# Substitutions in a minibinder against a DUF4404 protein

The target is a DUF4404 domain-containing protein from Oceanospirillaceae, possibly a single domain of it. Its binding site is a largely helical surface with nonpolar side chains bordered by polar and charged ones.

Target sequence: MPETAIKEQLQALHQALGEHPELDNETKQLMQQVAQDIENMEQGDASDIAAGLKEQVIHFDNDHPTLAAVVRQIIDTLGRIGV

Starting 87-residue minibinder: SPRARALESYLSAMESALSQLKATSSIEEKKRLTRKILANILRILARKDSGTSPAFLRRYNRAFDESLDSFGEAEKEVEADLAARNN

Predicted starting complex, target first:
Amino acid sequence: MPETAIKEQLQALHQALGEHPELDNETKQLMQQVAQDIENMEQGDASDIAAGLKEQVIHFDNDHPTLAAVVRQIIDTLGRIGV
Amino acid sequence: SPRARALESYLSAMESALSQLKATSSIEEKKRLTRKILANILRILARKDSGTSPAFLRRYNRAFDESLDSFGEAEKEVEADLAARNN
């Protein structure tokens, strides 16, 4: 796989959310929590934190399956490369 | 408004982290700054709405485009560093 994984994942995230200019409150809260957890990854095992974040994202899979899939891919990439 | 102030704070943090990412040669700083940029992208996307100003959105889109290139380069550098330290 070429080095474009995180780049393509960010582009997909932007496209998925560009079609939904306003998200429901539950999805907004989950995204804010995911953002905070990503920023806190500098401590502890990034792979374990990434697994926990993926579990959180499952909760909005029913309403926003494309968004959930893209966020999970980003989290997997961050855990794999230790970011 | 509180939403607009929060969005401005997130974008300012994103732009600052982008500048720092381009300037650093430290792998640990590249990792930290990449996480900070991504977190602020998610925060902006979670809080923007139909009332968010077009000027803010143009600024954000410019920073997002810069992030795409910077993330790709940072990912390559982190992976190359990991490979080099093994053998």

The binder's second helix lies against target L13, L17, M31, A35 and I38, while its third covers target I6, K7, L10, H14 and I81. All structures and binding outcomes here are computed, with no affinity measurements behind them. Each variant is compared with the parent sequence, meaning the best design up to that point.

1. I41->F with E75->D is predicted to impair binding. In the parent sequence, I41 in helix 2 grazes target L13, and E75 in helix 3 rests against target I6. The variant yields no reliable model of the complex, so neither the added ring nor the shortened acid can be singled out.

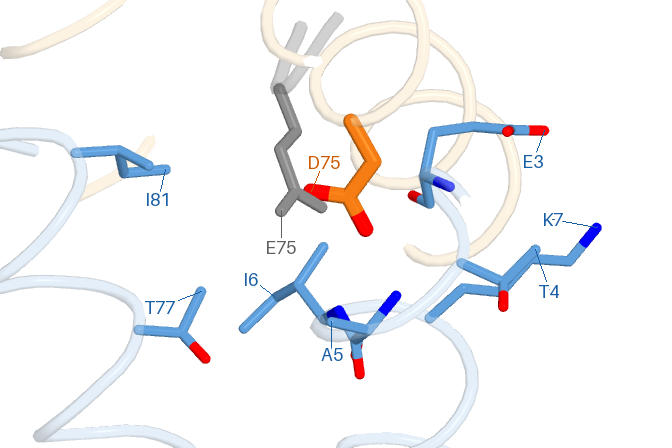
E75->D is laid onto the parent's pose, with the old side chain gray, the new one orange and target residues, including I6, K7 and I81, blue. Only one of the repeated predictions is pictured each time, with dashes for its possible hydrogen bonds; the text goes by what most predictions agree on, which may be fewer bonds.

2. L45->I with K48->N leaves predicted binding about the same. At position 45 in helix 2, isoleucine keeps the contacts with target L13 and L17 and adds M31, suggesting that either aliphatic shape fits. Binder loop residue 48 gives up only marginal contact with target L17 and P21. The parent sequence stands.

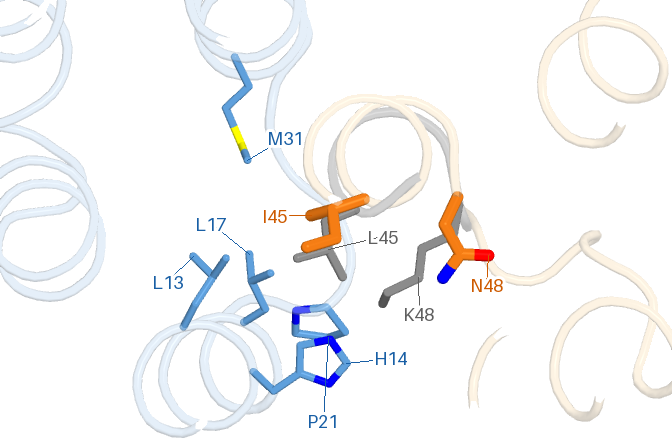
L45->I and K48->N are shown with target L13, L17, P21 and M31.

3. L42->V is computed to be unfavorable. This helix 2 leucine sits against target A35, and valine touches both A35 and M31, so the contacts at this position do not explain the loss. Valine's shorter, beta-branched side chain and lower helix propensity may be responsible. Leucine stays.

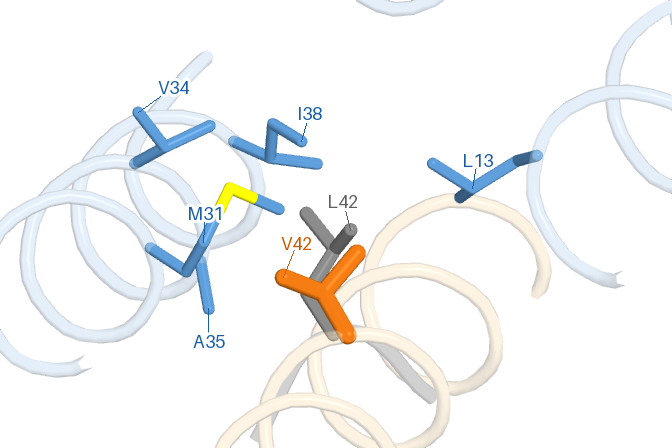
L42->V is shown with target M31, V34, A35 and I38.

4. L82->A makes no appreciable difference to predicted binding and is not kept. Neither side chain at this position late in helix 3 holds a steady contact with the target, which probably accounts for the tolerance.

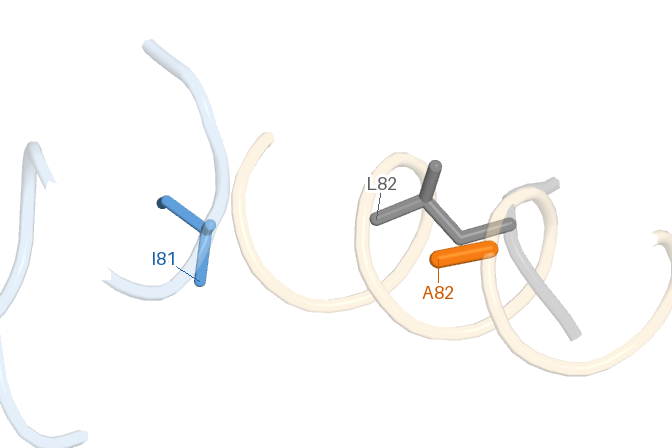
L82->A is shown with target I81.

5. R43->M is predicted to impair binding. From helix 2, arginine lies against target A35, hydrogen-bonds to Q36 and forms a salt bridge with E39. Methionine touches target Q32 and A35 but replaces neither polar interaction. This edge of the site appears to reward charge pairing and hydrogen bonding, and arginine is retained.

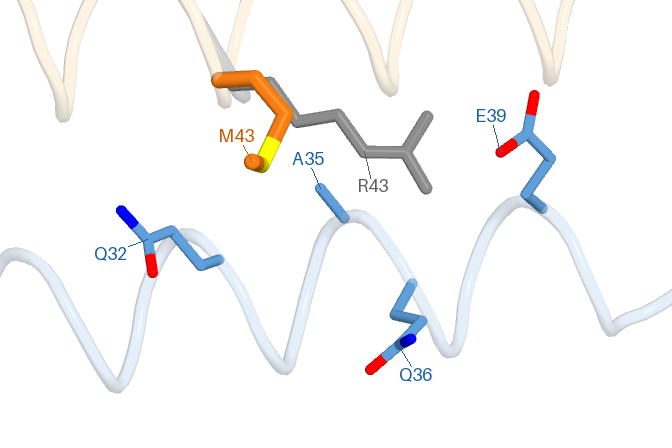
R43->M is shown with target Q32, A35, Q36 and E39.

6. G72->E is predicted to improve binding and enters the parent sequence. Glycine in helix 3 only brushes target E3 and I6, whereas glutamate lies along target K7 and forms a salt bridge with it. An acidic side chain beside this lysine is a plausible source of the gain, and replacing a flexible glycine may also steady the helix.

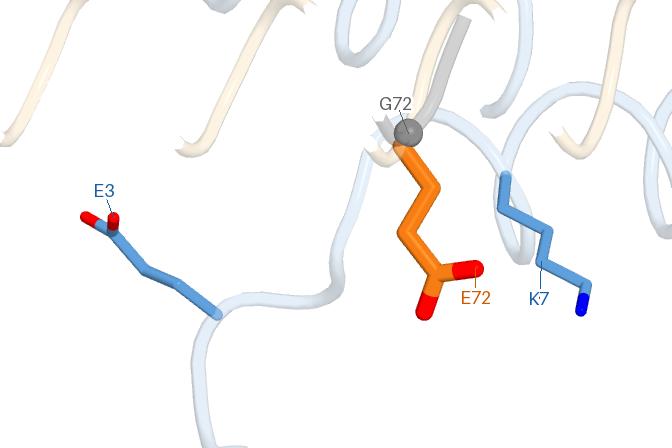
G72->E is shown with target E3 and K7.

7. E28->Y with E79->Q is computed to be neutral. Tyrosine in helix 2 reaches target Q43, where glutamate had no steady partner. In helix 3, glutamine gives up the salt bridge to target R80 and only skims I81. The effects may cancel or may both be small, and neither substitution is carried forward.

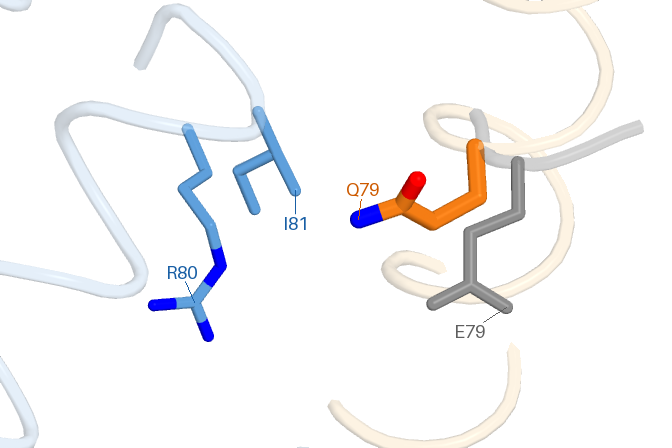
E79->Q is shown with target R80 and I81.

8. K31->T with L42->Y, both in helix 2, is computed to be unfavorable and is dropped. Lysine contacts target G82 and V83 and hydrogen-bonds to the V83 backbone, while threonine scarcely reaches I81. Tyrosine spreads beyond target A35 to L13, M31, V34 and I38. Meanwhile, binder L38 trades target I38 and I74 for L10, and binder L45 loses target L17. The ring may disturb neighboring packing, but its effect cannot be separated from the loss of the lysine.

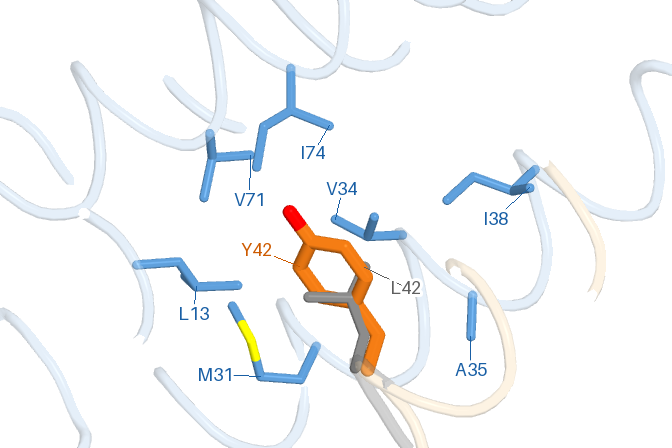
L42->Y is shown with target L13, M31, V34, A35 and I38.

9. F64->Q with E75->Y is predicted to impair binding severely. In the parent's helix 3, F64 covers target L10 and H14. Binder E75 touches target I6 and I81, hydrogen-bonds to the I6 backbone and pairs with R80. The variant cannot be placed with confidence, so its contacts are unknown. Losing the aromatic packing, the acid's interactions or both could explain the result, and the parent sequence is unchanged.

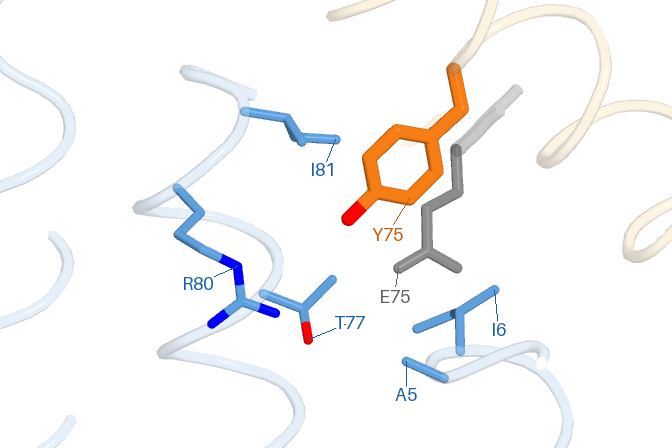
E75->Y is shown with target A5, I6, R80 and I81.

10. R47->T with V78->I is computed to be favorable, and both substitutions join the parent sequence. In helix 2, threonine largely withdraws from target Q32, against which arginine rested. In helix 3, isoleucine keeps valine's contact with target I81. Its extra carbon may fit that nonpolar neighbor better, but the contacts show no clear cause, and neither substitution is tested alone.

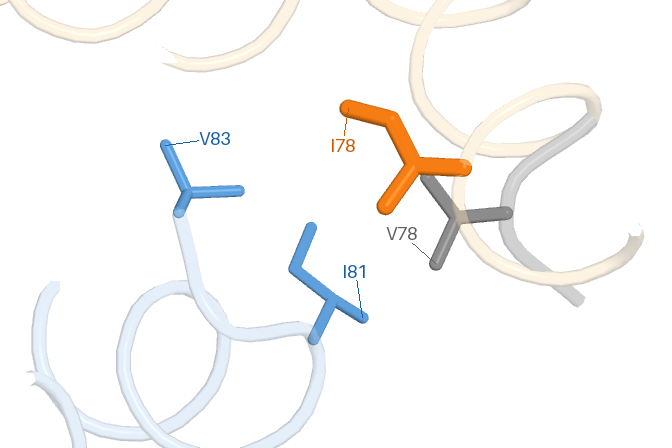
V78->I is shown with target I81 and V83.

11. L68->F is computed to be strongly unfavorable. The helix 3 leucine nestles among target K7, L10 and Q11, while phenylalanine keeps K7 and Q11 but loses L10. A new contact between binder I41 and target L10 does not make up the difference. The rigid ring probably fits this space poorly despite being hydrophobic, and leucine remains.

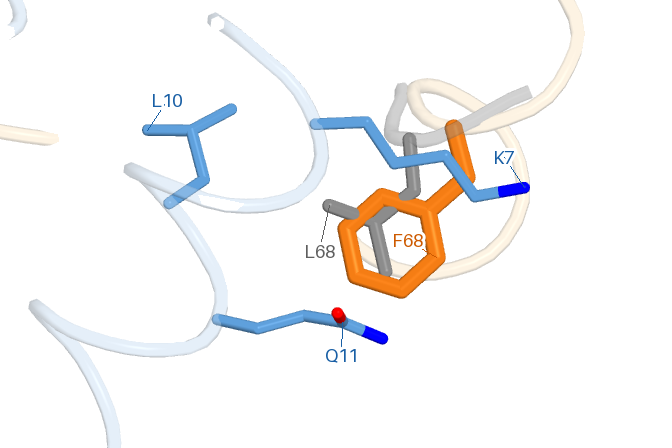
L68->F is shown with target K7, L10 and Q11.

12. R43->Y with A46->Y, both in helix 2, is predicted to impair binding greatly and is set aside. At position 43, a hydrogen bond replaces the salt bridge to target E39. At position 46, tyrosine adds target Q32 to alanine's contacts with K28 and M31. Target L13 also shifts its contact from binder L45 to L42. The lost charge is consistent with variant 5, and crowding by the rings may add to the cost.

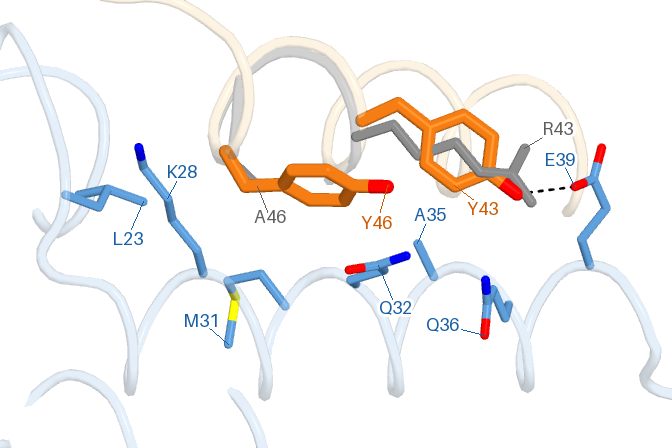
R43->Y and A46->Y are shown with target K28, M31, Q32, A35 and E39.

13. With S67->A, predicted binding is essentially unchanged. Neither residue at this helix 3 position engages the target steadily, and alanine's greater helix propensity brings no evident benefit. Serine stays.

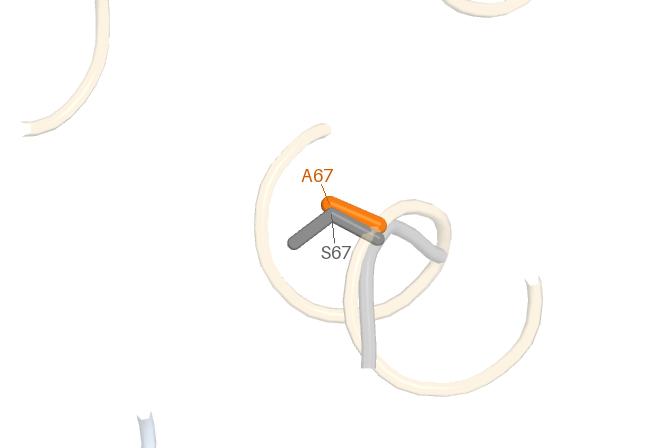
S67->A is shown, with no target residue near enough to draw.

14. S70->L is computed to be neutral and is not adopted. Like serine, leucine finds no steady target partner from this part of helix 3, so its nonpolar surface presumably goes unused. A hydrogen bond appears elsewhere, between binder E28 and target Q43, without a net gain.

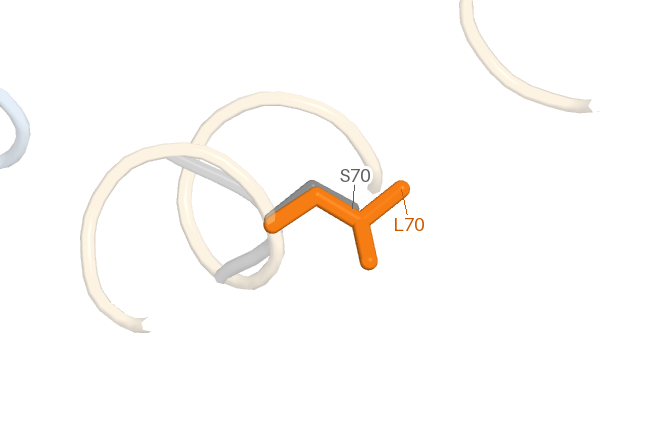
S70->L is shown, with no target residue close by.

15. F71->L is predicted to improve binding, giving a new parent sequence. Phenylalanine in helix 3 contacts target I6 and L10, whereas leucine contacts only I6. Binder I41 now meets target L10, and binder T34 loses target V83. The smaller side chain may let the helices settle more comfortably, although the contacts alone do not establish this.

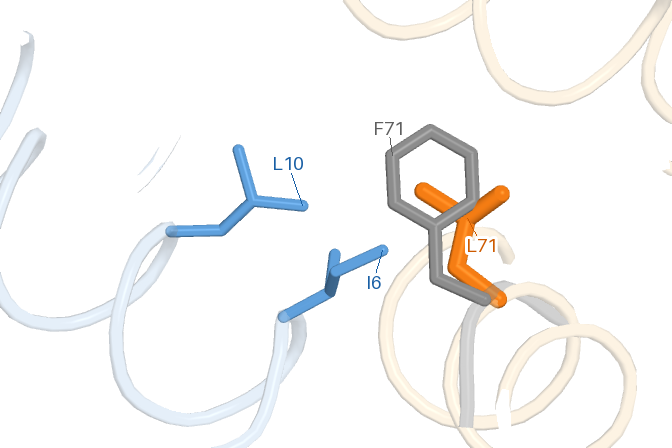
F71->L is shown with target I6 and L10.

16. E72->D has little effect on predicted binding. Aspartate in helix 3 still lies against target K7 but lacks the salt bridge. The gain in variant 6 therefore probably depends less on that exact bridge than on contact with the lysine or negative charge nearby. Glutamate is kept.

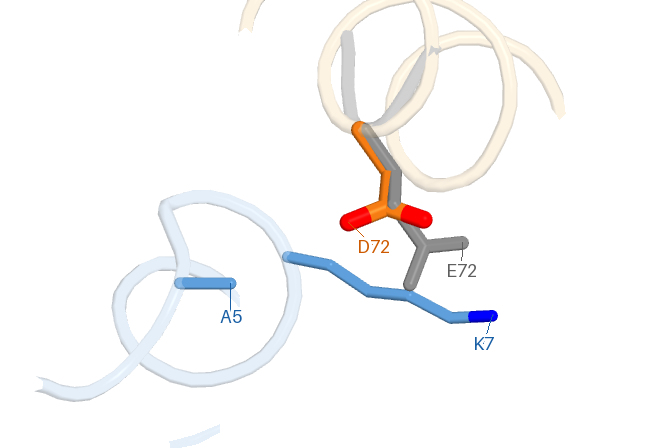
E72->D is shown with target A5 and K7.

The best design overall is variant 15, which carries R47->T, F71->L, G72->E and V78->I. It is predicted to bind far better than the starting design, and its interface is modelled with confidence.

Final sequence: SPRARALESYLSAMESALSQLKATSSIEEKKRLTRKILANILRILATKDSGTSPAFLRRYNRAFDESLDSLEEAEKEIEADLAARNN

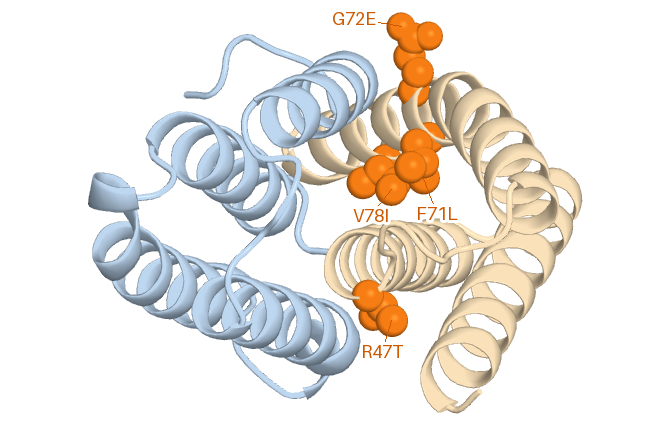
The final complex shows the target in pale blue and the binder in pale orange, with side chains that differ from the start as orange spheres.

Against this target, the predictions favor a nonpolar core of well-fitted side chains on binder helices 2 and 3. Leucine is preferred at binder position 42 against target A35, at 68 against target K7, L10 and Q11, and at 71 against target I6. Binder position 45 appears to accept leucine or isoleucine. Around this core, they favor arginine at binder position 43, opposite target E39, and an acidic residue at 72, beside target K7. Binder K31, I41, A46, T47, F64, E75 and I78 are also worth keeping, though the evidence comes only from paired substitutions.

The predictions argue against removing the charge at binder position 43, shortening 42 to valine, or placing phenylalanine at 68 or 71. Paired variants also suggest caution with aromatic rings at 41, 42, 43, 46 and 75, while the substitutions tried at 67, 70 and 82 matter little. In these models, matching shape and charge counts for more than adding bulk.